Interviewer: What is the target?

Designer: The E3 SUMO-protein ligase NSE2 from Strongyloidea, possibly just one domain of it. The site consists of loops alongside a stretch of helix, and the binder is a nanobody.

Interviewer: The target sequence is: MEAPSEEAANDAADGEDMTVVEVVKSHKDPLGGGLIKDPVKSKYCGHVYDRTTLQQYIDDNRARRNACYQCPYSLCRSKKNMDMRDMVDCPEFLLS

The starting nanobody is: EVQLVESGGGLVQAGGSLRLSCVASGITLRDHPIAWYRQPPGNERDWVATIIGHFKRYADSVKGRFTVSRDNAKNTLYLQMNSLEPEDTATYYCWDFYNDIWGQGTLVTVSS

In silico complex, binder last:
């Protein structure tokens, strides 16, 4: 079984793959507060956040009446403002 | 070339103030999740503050004393530190989440 040495590296912008690329196992919370302790995953973009920090982010933006509080991850295609109803528990994030 | 360079650290007496700067080159910090971390002597890096657009978060130990801000025209992140305590002694780093890059750090020493 010989494999040529070309890479089939395809990290292109299939939105589902953005969450898989995060398998680098970075547990840092993009919204602050250190590491993600209670992971939730967006049904739309697949990115993972800490539940408490995400709730604060959403609540603060709503209180300020800001028009835009989308996913904070770079290159995320979702333009939908963050909403806790779009999140699912992701305890497996901590097992990696 | 992408770099973050911190400055503004030094020796200050307890109760004093300092303002740290983090200048970015090769990237634009506008609306990035950007954070300050600090590493006390002999310890790991601890989160201090984060800014994303107008959303700001602070570690409990610095809340009310530290303020993070960003000047997009200068591509610079600031950390205003007031009412400094000896426990704030650390090397302070800025961190850009999007690029996963750190600056070299700036040492803050708070004497009693």
């Amino acid at each position: 079984m010989e494999a040529p040495s070309e890479e089939a590296a395809n990290d292109a912008a299939d939105g589902e793959d953005m969450t898989v690329v995060e398998v680098v196992k970075s547990h840092k919370d993009p919204l602050g507060g250190g590491l993600i302790k209670d992971p939730v995953k967006s049904k739309y973009c697949g990115h993972v956040y800490d539940r408490t920090t995400l709730q604060q982010y959403i609540d603060d933006n709503r209180a300020r009446r800001n028009a835009c509080y989308q996913c904070p991850y770079s290159l995320c295609r979702s333009k939908k403002n963050m909403d806790m109803r779009d999140m699912v528990d992701c305890p497996e994030f901590l097992l990696s | 070339e992408v770099q973050l360079v911190e400055s503004g650290g030094g020796l200050v007496q307890a109760g004093g103030s300092l303002r740290l700067s983090c200048v970015a080159s090769g990237i634009t910090l506008r609306d990035h999740p950007i954070a300050w971390y600090r590493q006390p002597p002999g310890n790991e890096r601890d989160w201090v503050a984060t800014i994303i657009g107008h959303f700001k978060r602070y570690a409990d130990s610095v809340k009310g004393r530290f303020t993070v801000s960003r000047d997009n025209a200068k591509n610079t992140l600031y950390l205003q530190m007031n009412s400094l305590e000896p426990e704030d002694t650390a090397t302070y780093y800025c961190w850009d989440f999007y690029n996963d890059i750190w600056g070299q750090g700036t040492l803050v020493t708070v004497s009693s």

How do they fit together?

Designer: Structures and outcomes alike are computed predictions, not assay measurements. Numbering runs sequentially along each chain, without an antibody scheme.

The binder's Trp47, Thr50 and Ile52 cover the target loop from Leu31 to Gly34. In CDR2, Phe55 lies against the target helix, while Arg57 touches the target's Thr53 and hydrogen-bonds to Gln56 and the Gly32 backbone. In CDR3, Trp95 meets the target's Lys28, Phe97 meets Pro30 and Tyr73, and Tyr98 lies along Pro72 to Ser74, hydrogen-bonding to the Pro72 backbone.

Interviewer: Each trial mutates the best binder so far, the reference. How does R57I rank against it?

Designer: Level with the reference, in the prediction. Isoleucine gives up both of arginine's hydrogen bonds and only grazes the target's Leu31, Gly32, Thr53 and Gln56. Those bonds apparently add little overall. The starting design remains the reference.

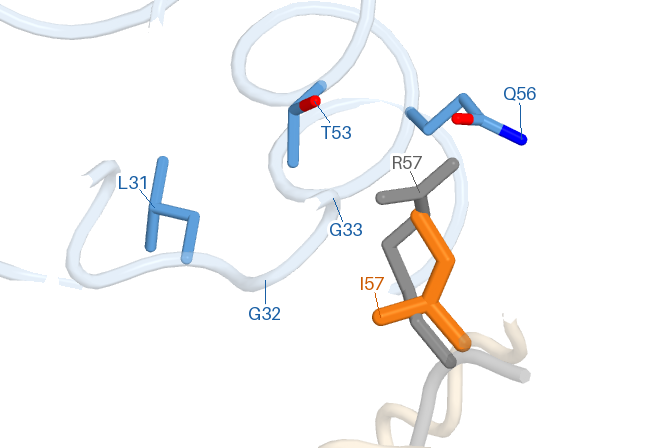
R57I near the target's Leu31, Gly32, Thr53 and Gln56, with the old side chain gray, the new one orange and target residues blue. The close-ups each come from a single predicted structure, whose polar contacts are dashed; the text goes by what most predictions agree on, which may be fewer bonds.

Interviewer: Which way does affinity move with R57T?

Designer: It is predicted to stay put, so we keep arginine. Threonine replaces the old contacts with a hydrogen bond to the target's Leu31 backbone. Elsewhere, the binder's Pro33 picks up the target's Pro30, while Tyr98 stops packing against Pro72. Position 57 seems to accept quite different side chains.

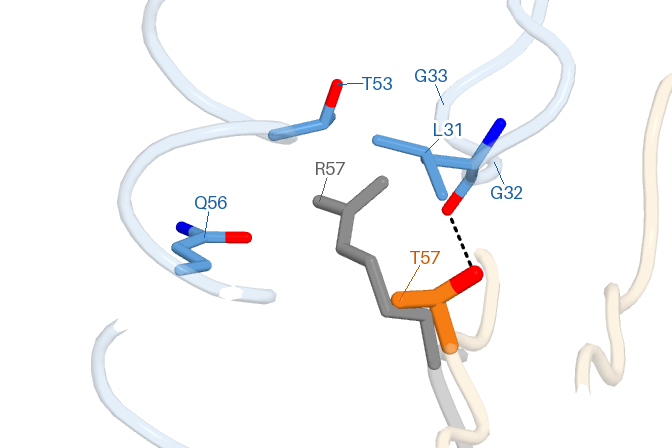
R57T beside the target's Leu31, Gly32, Thr53 and Gln56.

Interviewer: Is R57Y+Y98F stronger or weaker?

Designer: Much weaker, as modelled, with no reliable placement on the target. The pair puts a bulky ring where arginine reached the target's Gly32 and Gln56, and removes the hydroxyl from the ring beside Pro72. Either change could be responsible, and neither is kept.

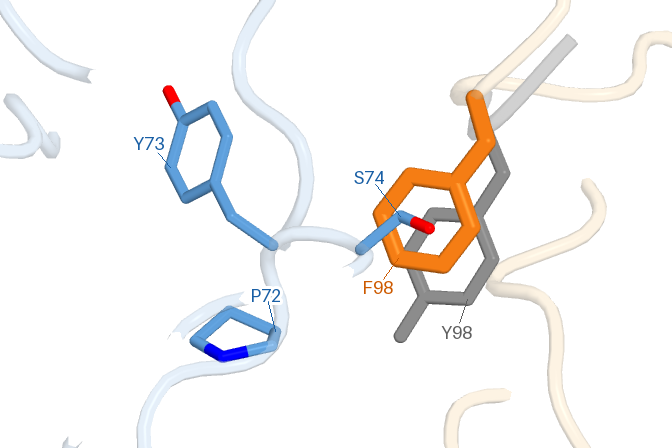
Y98F laid onto the earlier design's pose, with the target's Pro72, Tyr73 and Ser74.

Interviewer: Where does I52L, in CDR2, rank?

Designer: Above the reference in predicted binding, so it is carried forward. Isoleucine touched the target's Leu31, whereas leucine reaches Tyr57 and Pro72. Branching farther from the backbone may suit the space between those rings. The binder's Pro33 also gains the target's Pro30, although Tyr98 loses its packing and hydrogen bond with Pro72.

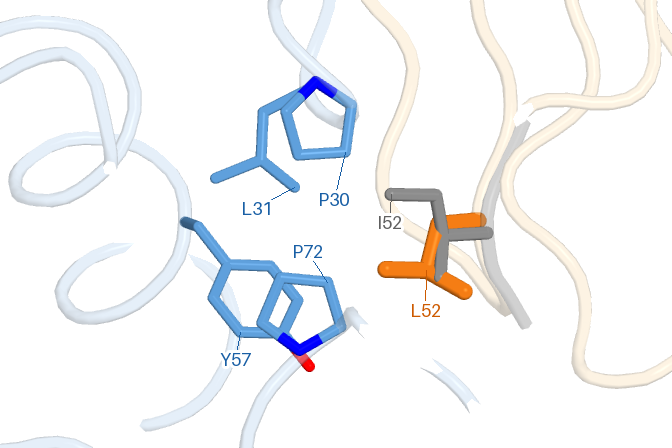
I52L among the target's Pro30, Leu31, Tyr57 and Pro72.

Interviewer: What does L52D do to affinity?

Designer: The prediction drops sharply, and the complex has no dependable arrangement. Aspartate is branched like leucine but charged, and removing its surrounding water to sit against the target's Tyr57 and Pro72 is probably costly. Leucine stays.

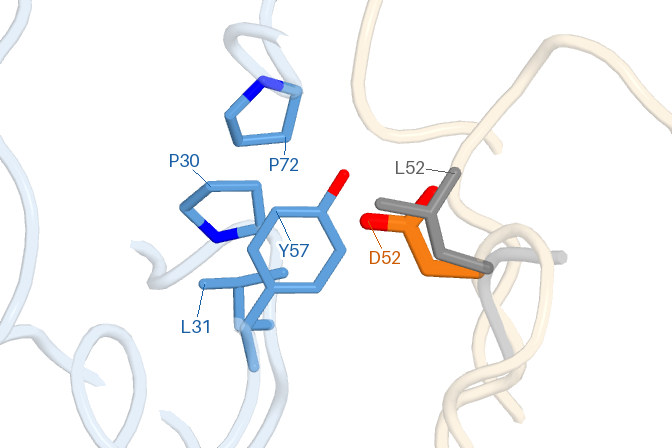
L52D laid onto the earlier design's pose, near the target's Pro30, Leu31, Tyr57 and Pro72.

Interviewer: Stronger or weaker with H54I, also in CDR2?

Designer: Neither; the two are predicted to be about equal. Histidine rests against the target's Arg64, and isoleucine adds Asn61 and Asn66. These neighbours are polar, which may be why extra hydrocarbon contact brings no gain. The reference is unchanged.

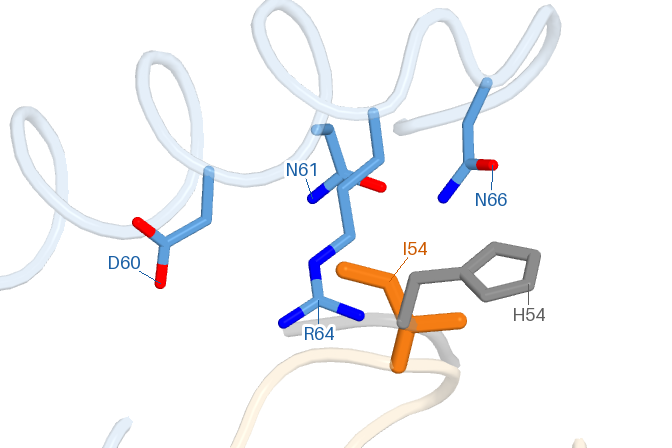
H54I with the target's Asp60, Asn61, Arg64 and Asn66.

Interviewer: How does P33L+R57P compare?

Designer: Far below the reference in the prediction, without a settled binding position. In CDR1, Pro33 sat against the target's Pro30, and leucine may crowd that spot. Proline at 57 removes the side chain that met the target's Thr53 and Gln56, and could distort the binder's backbone. The effects can't be separated, and both mutations are dropped.

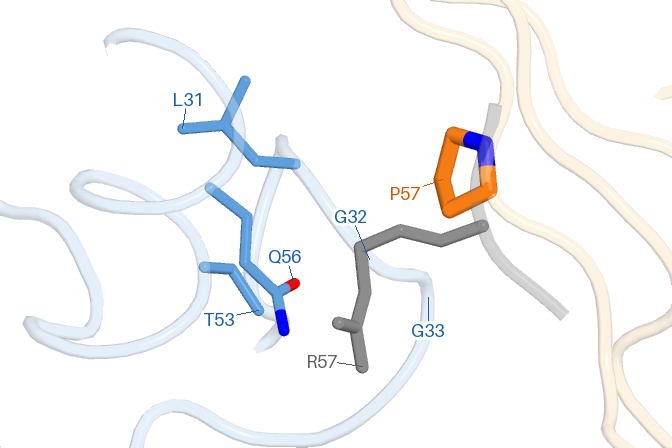
R57P near the target's Leu31, Gly32, Thr53 and Gln56.

Interviewer: Which direction does L52W take affinity?

Designer: Downward, by prediction, so leucine remains. Tryptophan still contacts the target's Tyr57 and Pro72, and the binder's Tyr98 recovers its packing and hydrogen bond with Pro72. However, the binder's Pro33 loses the target's Pro30. The larger ring may fit less comfortably, even with the same partners.

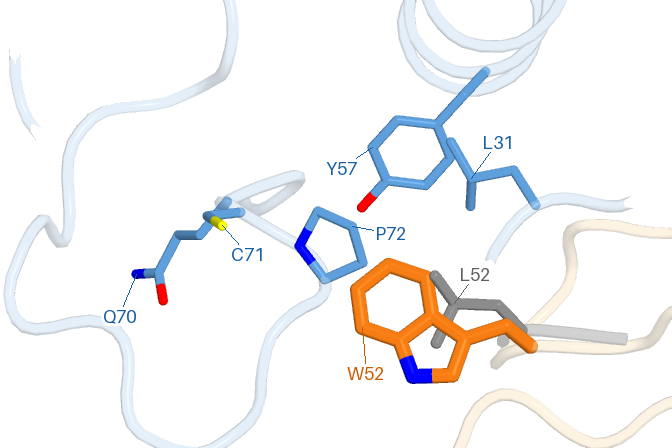
L52W with the target's Leu31, Tyr57, Gln70, Cys71 and Pro72.

Interviewer: Is P33D+Y98S stronger or weaker?

Designer: Predicted to be much weaker, and the model can't place it with confidence. Aspartate brings charge to the contact with the target's Pro30, while serine removes the ring that lay against Ser74 and Leu75. Either could hurt, and the pair is discarded.

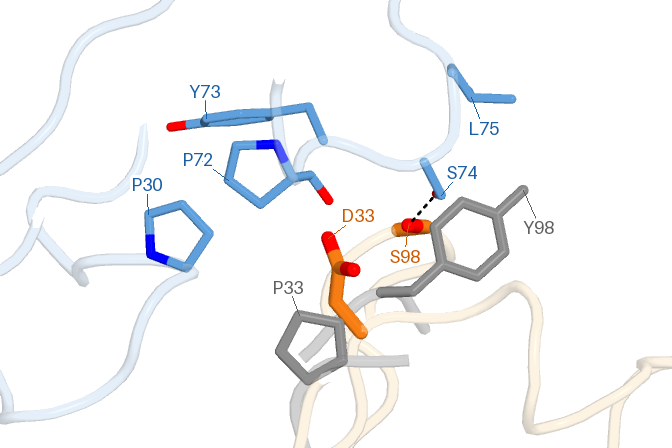
P33D+Y98S with the target's Pro30, Pro72, Tyr73, Ser74 and Leu75.

Interviewer: Where does H32N, in CDR1, rank?

Designer: Level with the reference in modelled binding. Neither histidine nor asparagine holds a consistent contact with the target, which probably explains the indifference. Histidine stays.

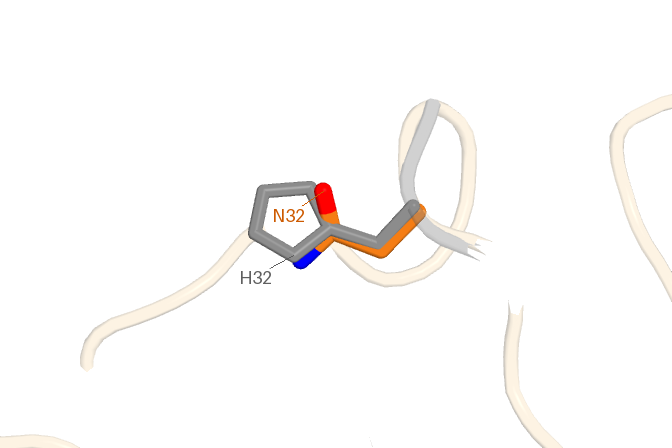
H32N, with no target residue close enough to be drawn.

Interviewer: How does affinity respond to F55L?

Designer: It falls steeply in the prediction, and no trustworthy pose remains. Phenylalanine spans the target's Leu31 and the helix residues Gln56, Tyr57 and Asp60. Leucine is also hydrophobic, but smaller and not flat, so the ring's shape seems to matter. We keep phenylalanine.

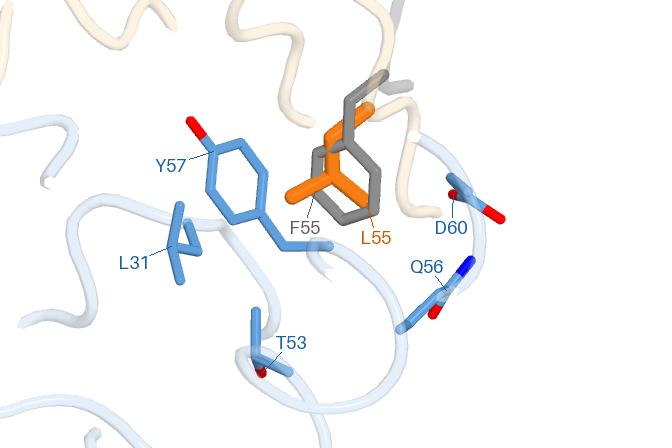
F55L beside the target's Leu31, Thr53, Gln56, Tyr57 and Asp60.

Interviewer: And F55W, stronger or weaker?

Designer: Weaker, as computed, though less severely than leucine. Tryptophan retains the target's Leu31, Tyr57 and Asp60 and adds a hydrogen bond to Asp60, but loses Gln56. I infer that an aromatic ring suits this spot, with phenylalanine the better size, so it stays.

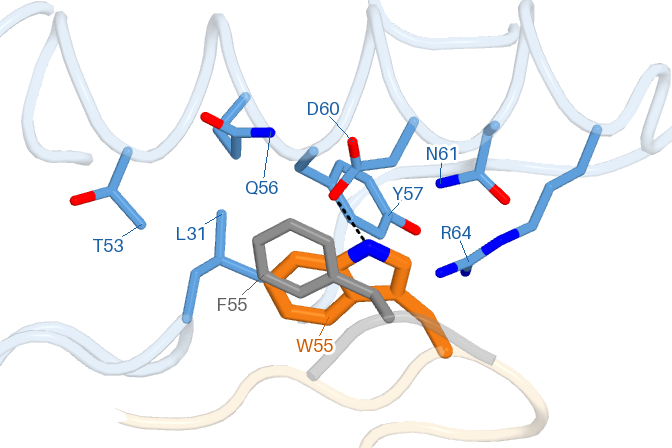
F55W with the target's Leu31, Thr53, Gln56, Tyr57, Asp60, Asn61 and Arg64.

Interviewer: How does H54E+R57I rank?

Designer: Above the reference in predicted binding, and both mutations are carried forward. Glutamate keeps histidine's contact with the target's Arg64 and adds a hydrogen bond to Asn66. Ile57 still touches the target's Thr53 but gives up the bond to Gln56, and the binder's Tyr98 regains its bond to the Pro72 backbone.

An acid beside arginine is chemically attractive, and R57I made little difference earlier. But that was before I52L, and H54E has no trial alone, so the credit belongs to the pair.

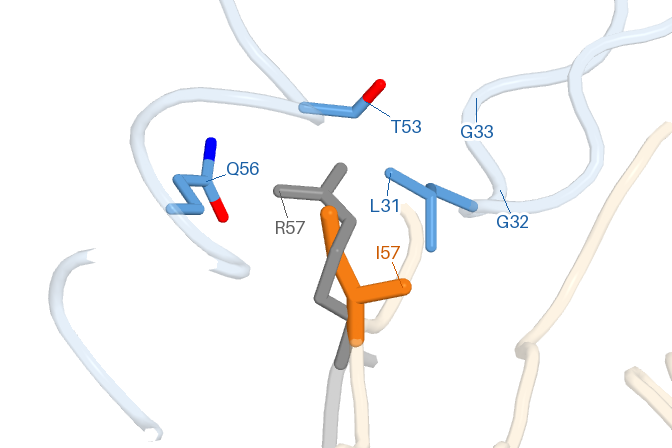
R57I near the target's Leu31, Gly32, Thr53 and Gln56.

Interviewer: Which way does affinity go with F97R, in CDR3?

Designer: Far downward, the prediction says, leaving the binder's position uncertain. Phenylalanine lay against the target's Pro30 and Tyr73, both good partners for an aromatic ring. A flexible, charged arginine probably replaces that packing poorly, especially with the target's Lys28 nearby. It isn't kept.

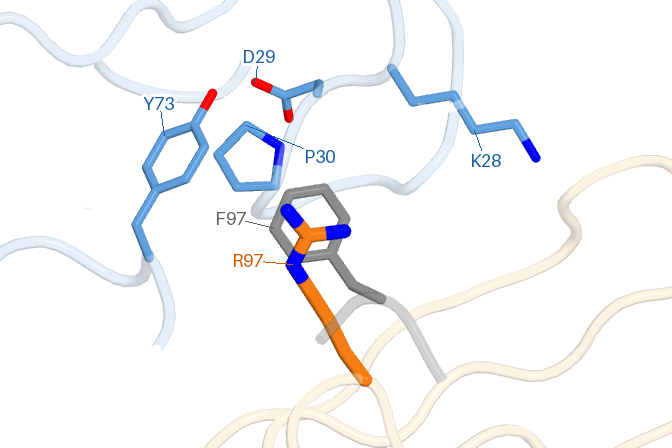
F97R with the target's Lys28, Asp29, Pro30 and Tyr73.

Interviewer: Stronger or weaker for P33Y?

Designer: Much weaker in the model, which finds no convincing fit. The binder's compact proline rested on the target's Pro30, and tyrosine may simply be too large there. Losing proline's backbone constraint could matter too. Proline stays.

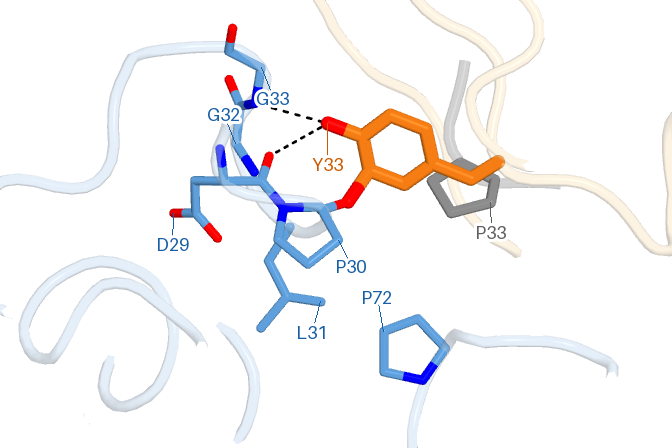
P33Y beside the target's Asp29 to Gly33 and Pro72.

Interviewer: Where does L52P+Y98Q rank?

Designer: Far below the reference, by prediction, with no reliable pose, so neither is retained. Proline replaces the leucine touching the target's Tyr57 and may bend CDR2. Glutamine replaces the ring that lay on the target's Tyr73 and Ser74 and bonded to Pro72. The pair can't tell us how either behaves alone.

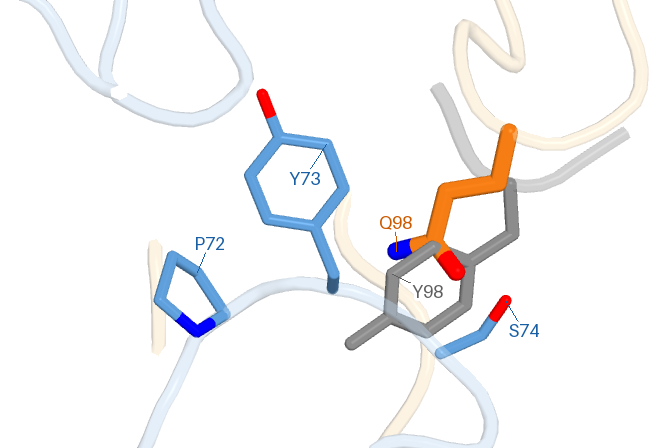
Y98Q laid onto the earlier design's pose, with the target's Pro72, Tyr73 and Ser74.

Interviewer: What happens to affinity with Y98N?

Designer: Predicted affinity rises sharply, making this the new reference. Like tyrosine, asparagine packs against the target's Tyr73 and Ser74 and hydrogen-bonds to the Pro72 backbone. It adds a bond to the Ser74 backbone, and its own backbone bonds to the target's Lys25. The binder's Pro33 also gains contact with Pro72.

A short amide can both donate and accept hydrogen bonds, and seems well matched to this loop's exposed backbone. Phenylalanine, serine and glutamine appeared here only alongside other mutations, so they aren't clean comparisons.

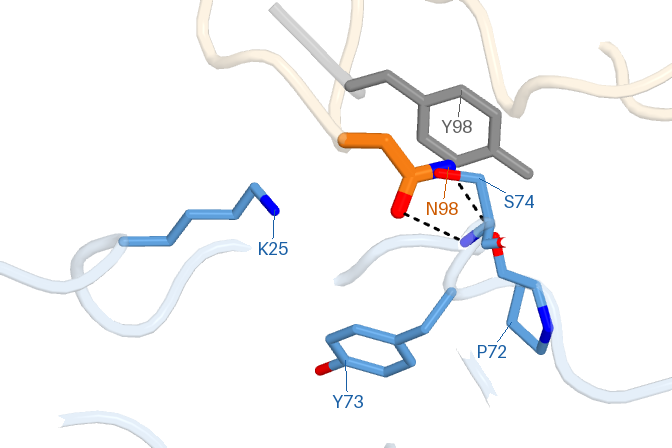
Y98N with the target's Lys25, Pro72, Tyr73 and Ser74.

Interviewer: Is L52M+F55L stronger or weaker?

Designer: Expected to be much weaker, with no secure placement, and the reference stands. Methionine puts a more flexible chain where leucine met the target's Tyr57 and Pro72, while position 55 loses its ring against the helix. F55L alone caused a similar drop earlier, so it could account for this, leaving methionine's effect unknown.

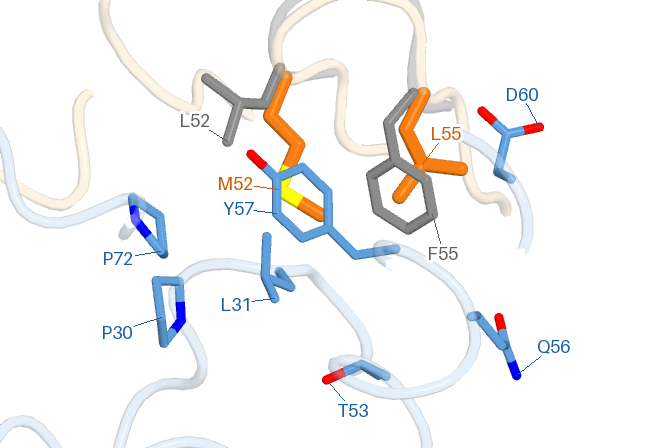
L52M+F55L laid onto the earlier design's pose, with the target's Pro30, Leu31, Thr53, Gln56, Tyr57, Asp60 and Pro72.

Interviewer: How does F55K rank?

Designer: Far below the reference in predicted binding, again without a dependable pose. Lysine could in principle pair with the target's Asp60, but it lacks the flat face that covered Leu31, Gln56 and Tyr57. That packing appears to matter more, and phenylalanine stays.

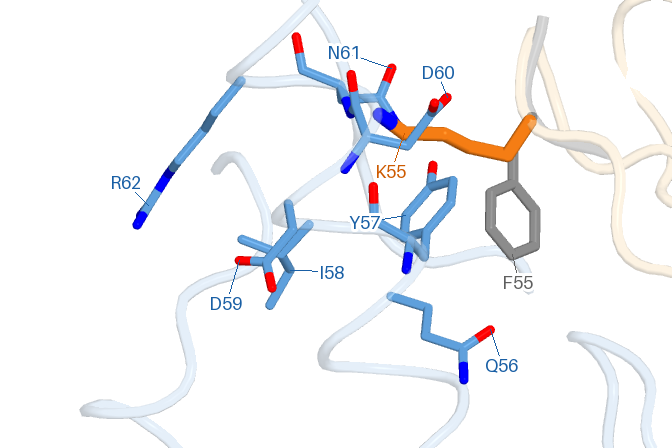
F55K beside the target's Gln56 to Arg62.

Interviewer: Which design is best overall?

Designer: The one carrying I52L+H54E+R57I+Y98N. It is predicted to bind far better than the start, with a confidently modelled interface. Its sequence is: EVQLVESGGGLVQAGGSLRLSCVASGITLRDHPIAWYRQPPGNERDWVATILGEFKIYADSVKGRFTVSRDNAKNTLYLQMNSLEPEDTATYYCWDFNNDIWGQGTLVTVSS

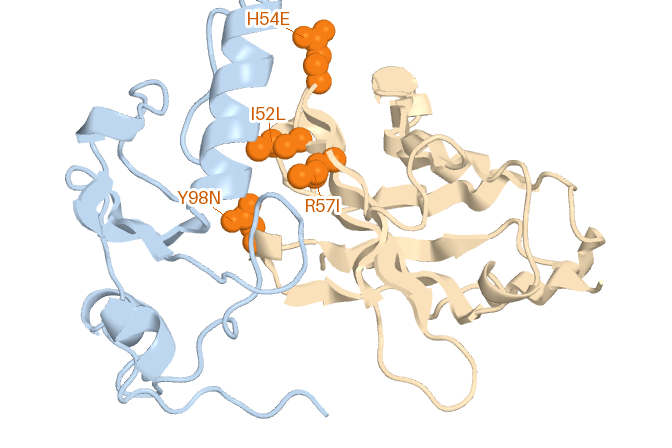
The whole final complex, with the target pale blue, the binder pale orange and side chains that differ from the start as orange spheres.

Interviewer: So what does this target want from a binder?

Designer: The predictions favor closely sized nonpolar side chains: Leu52 against the target's Tyr57 and Pro72, Phe55 across Leu31 and the helix, Phe97 on Pro30 and Tyr73, and compact Pro33 against Pro30 and Pro72. The binder's Trp47, Thr50 and Trp95 also contact the loop from Lys28 to Gly34, though no trial tests them.

Where the target offers polar groups, the predictions favor hydrogen-bonding partners, above all Asn98 along the backbone of Pro72 and Ser74. Glu54 near the target's Arg64 and Asn66 is favored in combination with Ile57. Binder position 57 tolerates arginine, isoleucine or threonine, and position 32 accepts histidine or asparagine.

They argue against the charges tried at binder positions 52, 55 and 97, against large rings at 33 and 52, and against swapping Phe55 for either a smaller aliphatic chain or a bigger ring.